The target was a DUF3846 domain-containing protein from an unclassified Arthrobacter.

Target sequence: MNTTYNALVVPARLTQPVRIEAVNTDMSALQKVLAGNVGSITGADWHVYLNDEGNRMPPNVRAEVLIREAGVDIEDCVHGAAVFLGLEGMFRNRTFRAI

Starting nanobody, numbered sequentially rather than by an antibody scheme: QVQLQESGGGLVQPGGSLRLSCAASGSIFNINNFGWYRQDPGKGRELVALIFRSGRKVYAGSVKGRFTISRDNAKNTVYLEMSSLKPEDTAVYYCNAFIRLSGDRFEDFWGQGTQVTVSS

Co-folded model of the target and the binder:
Amino acid sequence: MNTTYNALVVPARLTQPVRIEAVNTDMSALQKVLAGNVGSITGADWHVYLNDEGNRMPPNVRAEVLIREAGVDIEDCVHGAAVFLGLEGMFRNRTFRAI
Amino acid sequence: QVQLQESGGGLVQPGGSLRLSCAASGSIFNINNFGWYRQDPGKGRELVALIFRSGRKVYAGSVKGRFTISRDNAKNTVYLEMSSLKPEDTAVYYCNAFIRLSGDRFEDFWGQGTQVTVSS
């Protein structure tokens, strides 16, 4: 049985809403959401999964804000969709645009 | 089973240099990204640097320009070249690898940590 998590899906385009979806951690589910090779940044009790081929994708300013709000000192631009595990509660308690 | 083995930590004076290494072994289909994280006592683990399979690199702002991450895919090894070291860089440094084990299965692996101490 694959483990399923509630994930915060952050599309790169601002016209597409941030949403919470049930995903599992196998690669086929992550690859469908991220549309490519997957990289990972690990926080204390959370993870974000990113597209490895970022330069071919639009910038994702909402994902950058959320990564910094979660305490990661990152200077490089995030591109493409991002999938966060462990930050669902943070999103529900704030408007995403204020993050 | 996958294992990460770190080496290269130690005691160094401010302004000095160190090179950390971390080798991955075991049943590995490929390594999506390597990373170096560090942890001070009483604090959370923080990202230092990442290197993706594509070669794209990401650095924490506090180390950019001083640290260089690189990988050798033939050896499944990641390196962290640290220069211009400051006392604030004192921490346990952990190697991380996000690894494809088979088909659709991915897992994060961590090394045991290696101590870096910058002190006069």
């Amino acid at each position: 049985m694959n483990t399923t998590y509630n994930a915060l899906v952050v599309p790169a385009r601002l016209t597409q809403p941030v949403r919470i979806e049930a995903v599992n951690t196998d690669m086929s589910a992550l690859q469908k959401v991220l549309a490519g090779n997957v990289g990972s940044i690990t926080g204390a009790d959370w993870h974000v999964y990113l597209n490895d081929e970022g330069n071919r994708m639009p910038p994702n300013v909402r994902a950058e804000v959320l990564i910094r709000e979660a305490g990661v000192d990152i200077e490089d631009c995030v591109h493409g969709a991002a999938v966060f595990l462990g930050l669902e509660g943070m999103f529900r308690n704030r408007t995403f645009r204020a993050i | 089973q996958v294992q990460l083995q770190e080496s290269g930590g130690g005691l160094v004076q401010p302004g000095g240099s160190l090179r950390l290494s971390c080798a991955a072994s075991g049943s590995i289909f490929n390594i999506n990204n390597f990373g170096w994280y560090r942890q001070d006592p009483g604090k959370g683990r923080e990202l230092v640097a990442l290197i993706f399979r594509s070669g794209r690199k990401v650095y924490a702002g506090s180390v950019k320009g001083r640290f260089t991450i690189s990988r050798d895919n033939a050896k499944n090894t990641v390196y962290l070249e640290m220069s211009s070291l400051k006392p604030e860089d004192t921490a346990v440094y952990y190697c991380n690898a996000f690894i494809r084990l088979s088909g659709d299965r991915f897992e994060d692996f961590w090394g045991q940590g290696t101590q870096v101490t910058v002190s006069s």

All structures here were computed rather than measured, so every effect on binding is a prediction.

## Design 1: G103T

Modelling of G103T against the target placed it level with the starting design. The CDR3 glycine had made no consistent contact, and threonine only grazed target Q31, which binder F106 now also touched. The added side chain seemed too peripheral to matter, and the swap was dropped.

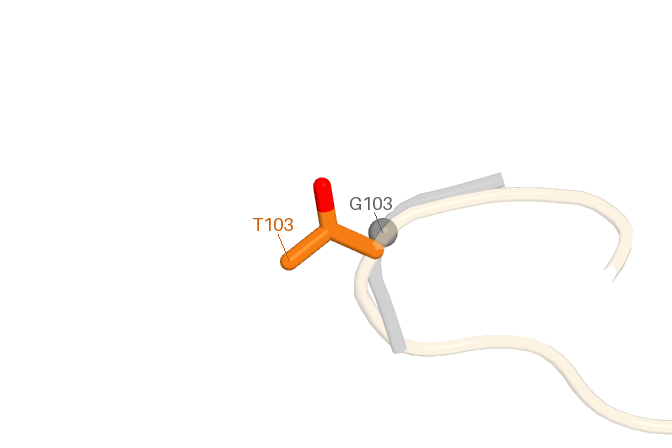
G103T is overlaid on the new pose with the old residue gray and the new one orange; target residues, blue in the close-ups, are too distant to appear here. The close-ups each come from a single predicted structure, whose polar contacts are dashed; the description keeps to bonds found in a majority of the models.

## Design 2: D104G

Applied to the starting design, D104G was predicted to be neutral for binding. The CDR3 aspartate had rested against target M27 and S28, with a main-chain hydrogen bond to M27. Glycine retained none of this, while binder N32 gained contact with target V38. The aspartate's contacts appeared dispensable, but the swap offered no advantage and was not kept.

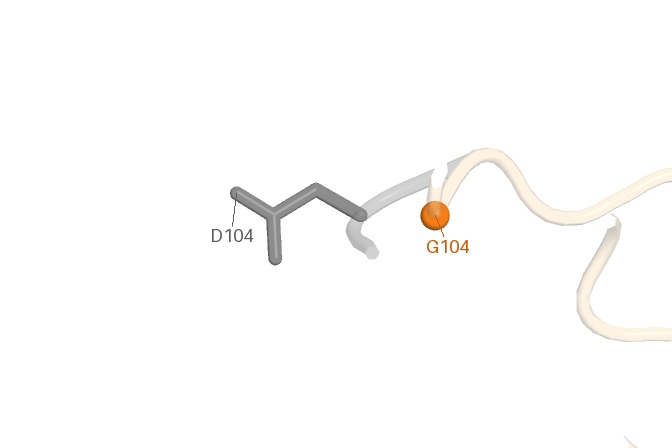
D104G is overlaid on the new pose, with no target residue near enough to draw.

## Design 3: N32V

According to the model, N32V likely had little effect on binding. The CDR1 asparagine had hydrogen-bonded to the backbone of target V38, whereas valine, lacking a polar group, only brushed M27 and V38. Binder F98 and W110 lost contacts as S54, R100 and F106 gained some, which may have evened the balance. N32 was retained.

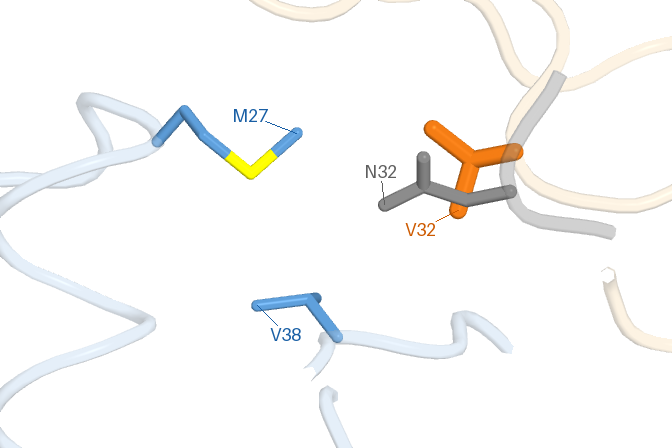
N32V is shown with target M27 and V38.

## Design 4: F106E

The computed ranking put F106E alongside the starting design, still the best so far. Glutamate lay against target M27 just as the CDR3 phenylalanine had, suggesting that this contact did not require a ring. Binder S54 and D104 gained hydrogen bonds to the target backbone, and N32 lost its own. The swap was set aside.

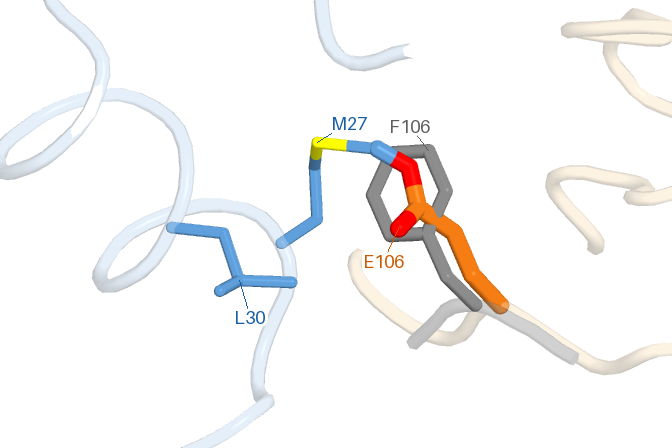
F106E is shown with target M27 and L30.

## Design 5: L50R

In the starting design, L50R was predicted to benefit binding. The CDR2 leucine had touched only target I41. Arginine kept that contact and hydrogen-bonded to the backbone and side chain of target S40, as suits a long residue with a hydrogen-donating tip.

Further along the binder, the backbones of Y59 and G61 bonded to those of target E75 and D73, and K64 met E75, although W110 left target T42. The gain may have come from this broader engagement as much as from the arginine's own bonds. This became the best design so far.

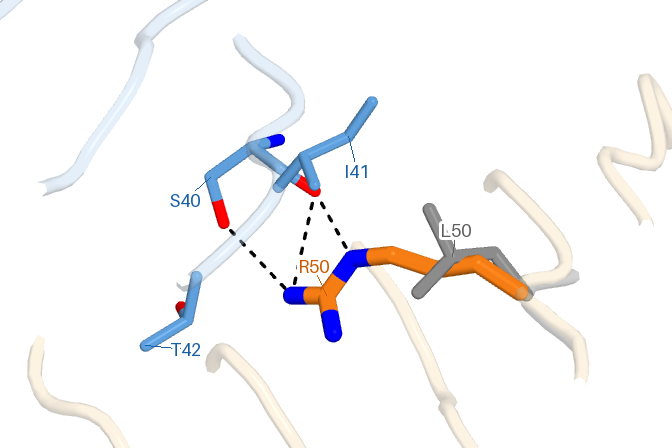
L50R is shown with target S40, I41 and T42.

## Design 6: F98Y

The model indicated that F98Y likely diminished binding relative to the L50R design. The CDR3 phenylalanine had covered target V38, G39, S40 and Y49, but tyrosine touched only S40. Binder R100 also lost target M27, and F106 lost L30 and V38. The added hydroxyl probably fitted poorly in this largely nonpolar patch and unsettled the loop. The swap was rejected.

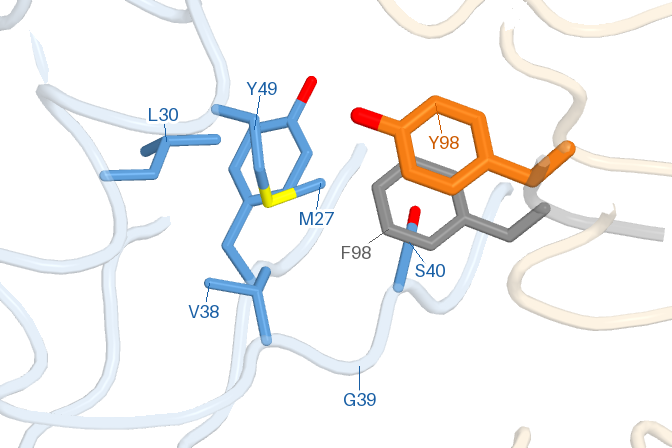
F98Y is shown with target residues including V38, G39, S40 and Y49.

## Design 7: F52N

Modelling placed F52N far below the best design so far. The CDR2 phenylalanine had spanned target G39, L50 and D52, of which asparagine reached only D52. The nanobody settled in a different position, losing the hydrogen bonds from its S54 to target D52 and from its Y59 to target E75. A small polar amide apparently could not replace the ring's broad surface, and F52 stayed.

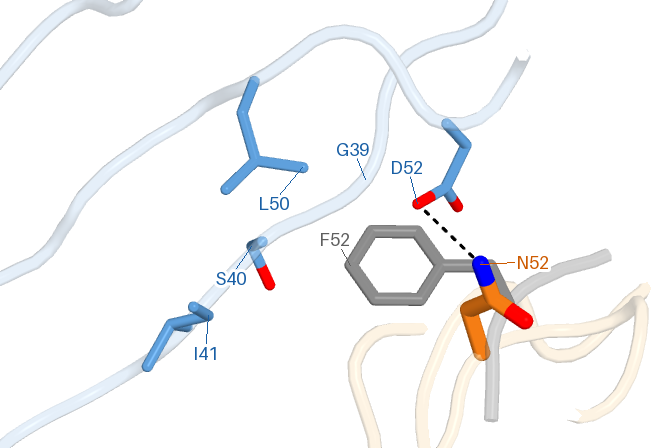
F52N is shown with target residues including G39, L50 and D52.

## Design 8: V58Y

Added to the L50R design, V58Y was predicted to improve binding. At this CDR2 position valine had reached only target I74, while tyrosine also reached I41 and D76. The larger ring plausibly bridged the two isoleucines and buried more nonpolar surface.

Binder R50 gained a hydrogen bond to target T42, and F52 and F98 picked up target S40 and M27, respectively. Binder G61 lost its main-chain bond to target D73, and F106 lost V38. The swap was carried forward with L50R.

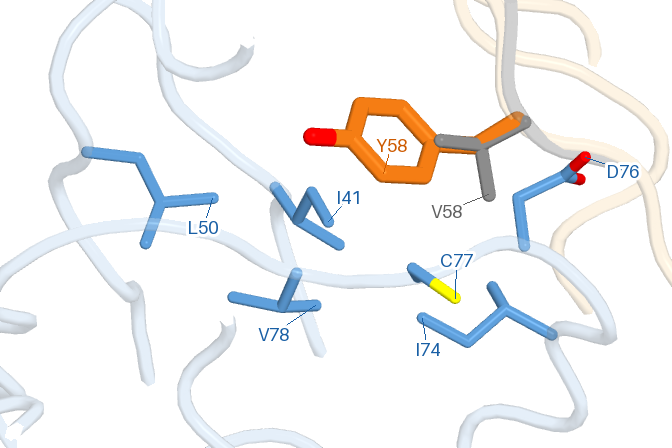
V58Y is shown with target residues including I41, I74 and D76.

## Design 9: F98M

From what the model showed, F98M likely enhanced binding over the best design so far. Phenylalanine had by now been touching target M27, S40 and Y49, and methionine kept only Y49. Binder Y37 gained contact with target T42, while R50 fitted less closely against S40 and F106 lost T25.

These contacts did not readily explain the improvement. One reading, consistent with the tyrosine result, was that the site favored a flexible nonpolar chain over a rigid ring. F98M joined L50R and V58Y in the best design so far.

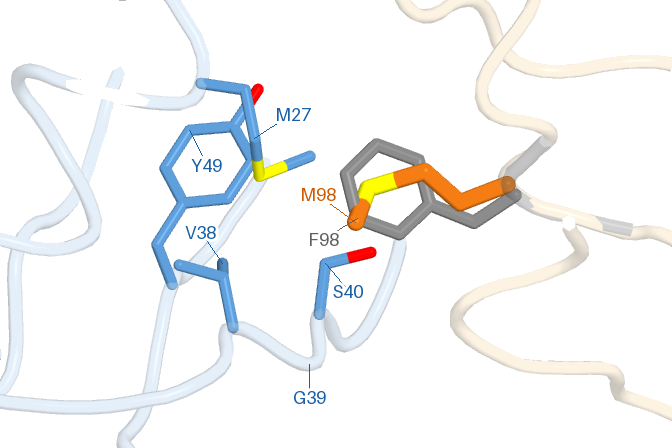
F98M is shown with target residues including M27, S40 and Y49.

## Design 10: F52L

The predicted ranking put F52L below the best design so far. Phenylalanine now lay across target G39, S40, I41, L50 and D52, and leucine held only G39 and D52. Binder S54 lost a hydrogen bond to the backbone of target D52, and gains at binder G61 and D104 did not compensate. Hydrophobicity without the ring's breadth seemed insufficient, and the swap was discarded.

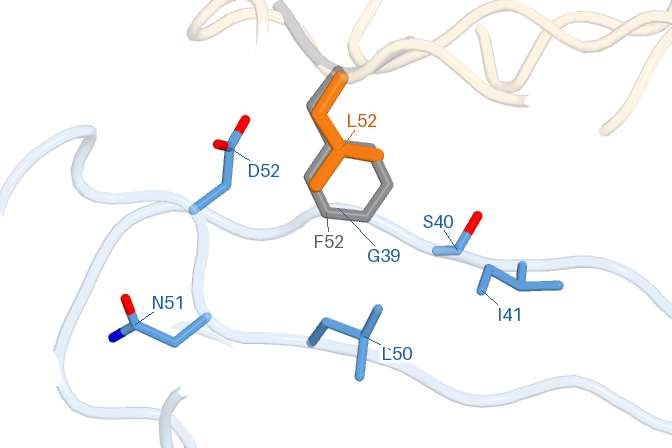
F52L is shown with target residues including G39, S40, I41, L50 and D52.

## Design 11: F52T

Applied to the same binder, F52T was predicted to be strongly detrimental to binding. Threonine touched and hydrogen-bonded to target D52 but left the rest of the ring's footprint uncovered. Binder R50 regained close contact with target S40 but lost its bond to T42, Y59 lost its bond to target E75, and K64 its salt bridge with target D76. A new polar bond apparently could not repay the lost packing, so F52 remained.

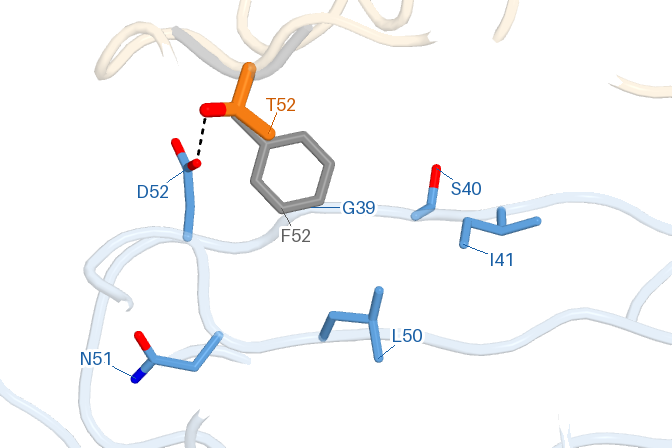
F52T is shown with target residues including G39, L50 and D52.

## Design 12: R50L

In the model, R50L, a return to the starting residue, likely left binding about the same as in the best design so far. Leucine kept the contact with target I41 but gave up arginine's hydrogen bonds to S40 and T42. Binder Y58 traded target I41 for D76, and F106 gained target T25 and D26.

Arginine's earlier advantage thus seemed to depend on context, perhaps fading once Y58 and M98 were present. With no predicted gain from reverting, R50 was kept.

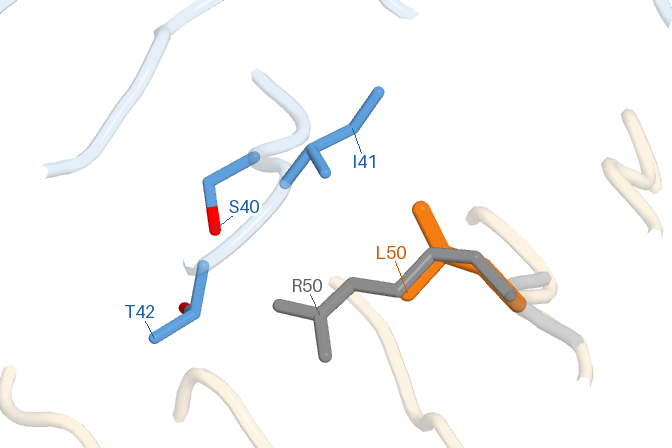
R50L is shown with target S40, I41 and T42.

## Design 13: N33F

Modelling of N33F ranked it well beneath the best design so far. The CDR1 asparagine had sat against target G39 and S40, hydrogen-bonding to both the backbone and side chain of S40. Phenylalanine touched the same residues but could form neither bond.

The binder moved, gaining contacts through K57 and Y58, while its L47 left target V72 and its R50 lost I41 and a bond to S40. A compact polar group probably helped hold the nanobody in register on this strand. The swap was rejected.

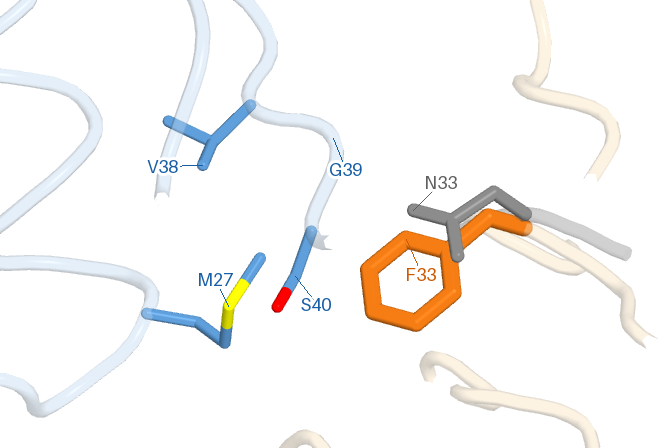
N33F is shown with target residues including G39 and S40.

## Design 14: Y58R

Introduced into the best design so far, Y58R was predicted to weaken binding greatly. Tyrosine had contacted target I41 and I74. Arginine kept I74, touched D76 and hydrogen-bonded to the backbone of C77, but lost I41. Binder R50 and Y59 lost hydrogen bonds to target T42 and D76, and N33 loosened from S40. Despite the acidic residues nearby, the site seemed to prefer an uncharged, hydrophobic side chain, and Y58 stayed.

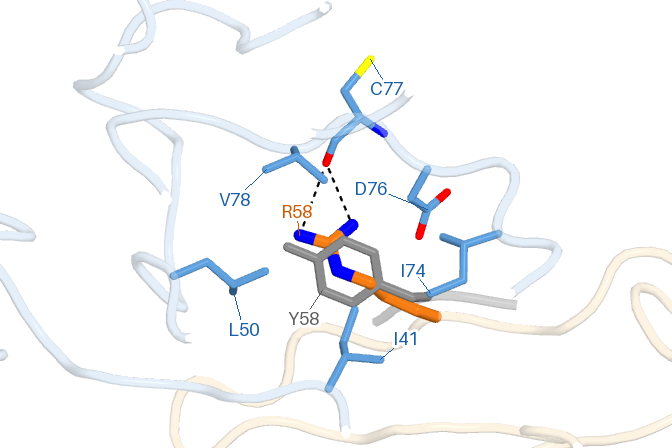
Y58R is shown with target residues including I41, I74, D76 and C77.

## Design 15: R53K

The model suggested that R53K made little difference to binding. Both residues at this CDR2 position hydrogen-bonded to target D52 through their backbone, so exchanging one basic side chain for another left the interaction intact. The best design so far kept its arginine.

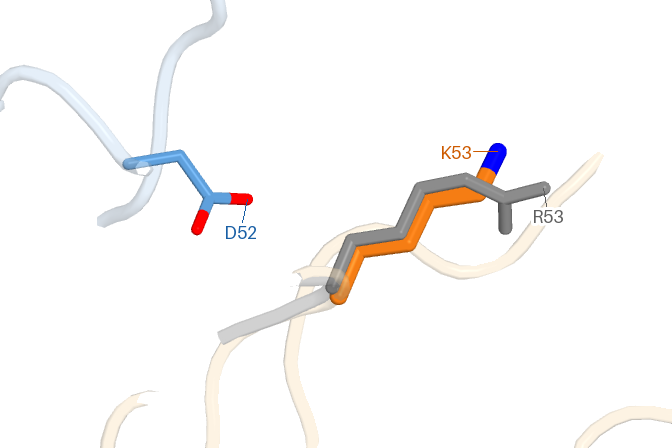
R53K is shown with target D52.

## Design 16: F52I

The computed ranking left F52I far behind the best design so far. The model could not place this variant on the target reliably, so its contacts could not be compared with phenylalanine's. Isoleucine, like threonine, branches close to the backbone, and may have been a poorer substitute for the flat ring than leucine. The swap was dropped.

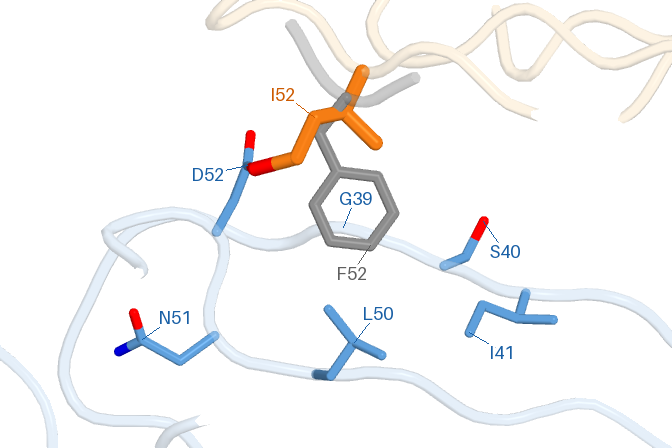
F52I is shown with target residues including G39, S40, I41, L50 and D52.

## Design 17: R105S

Applied to the best design so far, R105S was predicted to be neutral for binding. The CDR3 arginine had leaned against target M1, and the shorter serine made no lasting contact. Touching the end of the target chain evidently contributed little. The swap was not adopted.

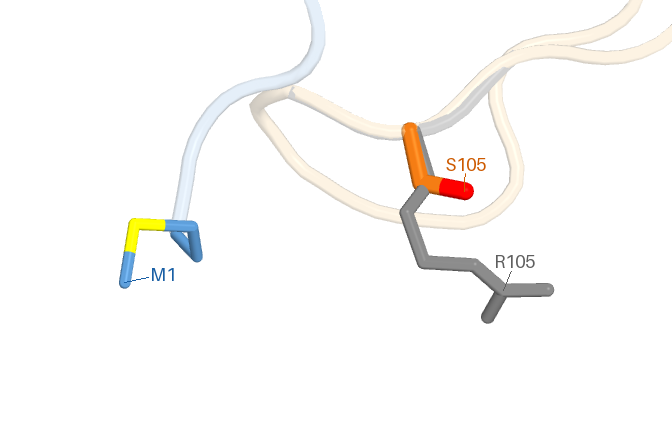
R105S is shown with target M1.

## Design 18: Y59F

Judging from the model, Y59F likely left binding unchanged. This CDR2 residue hydrogen-bonded to target E75 and D76 through its main chain, and phenylalanine preserved both bonds. The hydroxyl appeared unnecessary, but removing it brought no gain, so Y59 remained.

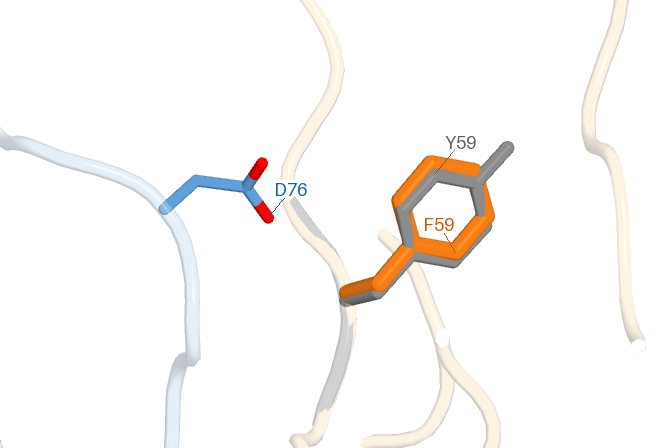
Y59F is shown with target D76.

## Design 19: R105Q

Modelling placed R105Q level with the best design so far. Glutamine, like serine, lost arginine's contact with target M1, while neighboring binder F106 gained target D26. Neither that contact nor the positive charge seemed important, and the swap was not kept.

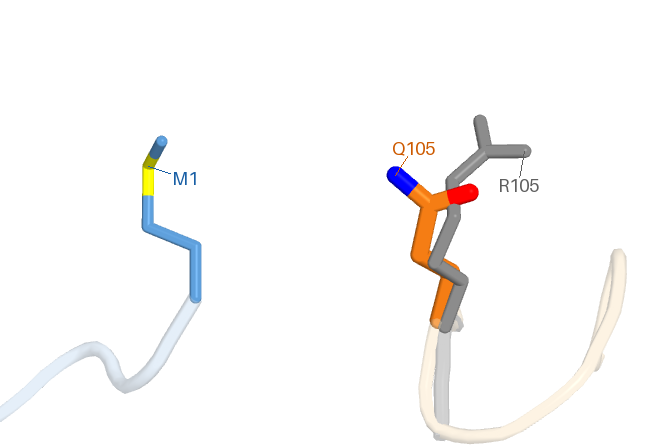
R105Q is shown with target M1.

## Final design and target preferences

The best design overall was design 9, carrying L50R, V58Y and F98M. It was predicted to bind far better than the starting nanobody, with a confidently modelled interface.

Final sequence: QVQLQESGGGLVQPGGSLRLSCAASGSIFNINNFGWYRQDPGKGRELVARIFRSGRKYYAGSVKGRFTISRDNAKNTVYLEMSSLKPEDTAVYYCNAMIRLSGDRFEDFWGQGTQVTVSS

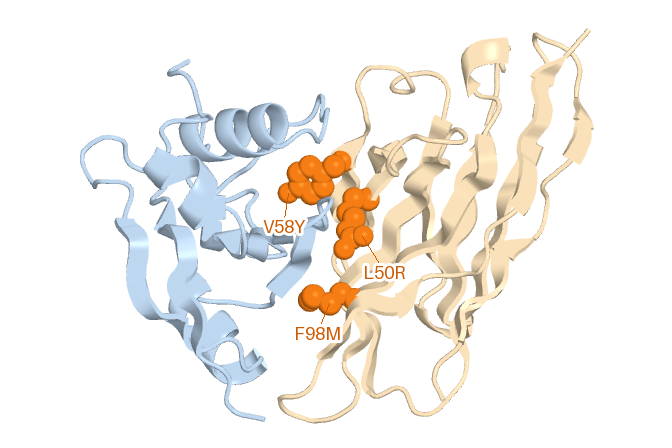
The final complex is shown with the target pale blue, the binder pale orange and the side chains that differ from the start as orange spheres.

The predictions favored a binder that covered the target's G39–T42 strand, L50 and D52, and the D73–C77 loop, chiefly through CDR2. Binder position 52 called for a broad aromatic ring, with phenylalanine outperforming every replacement tried. Position 58 did best with tyrosine against target I41 and I74, and position 33 with asparagine hydrogen-bonding to target S40. At position 98, beside target Y49, flexible nonpolar methionine was preferred.

Arginine at binder position 50 helped initially, although leucine served about as well in the final context. Positions 53 and 59 bonded through their backbones and accepted conservative swaps, while the swaps at 32 and 103–106 changed little.

The predictions argued against smaller aliphatic or polar residues at 52, a bulky nonpolar ring at 33, arginine at 58 and tyrosine at 98. At positions 52 and 58, a new hydrogen bond did not make up for lost nonpolar contact.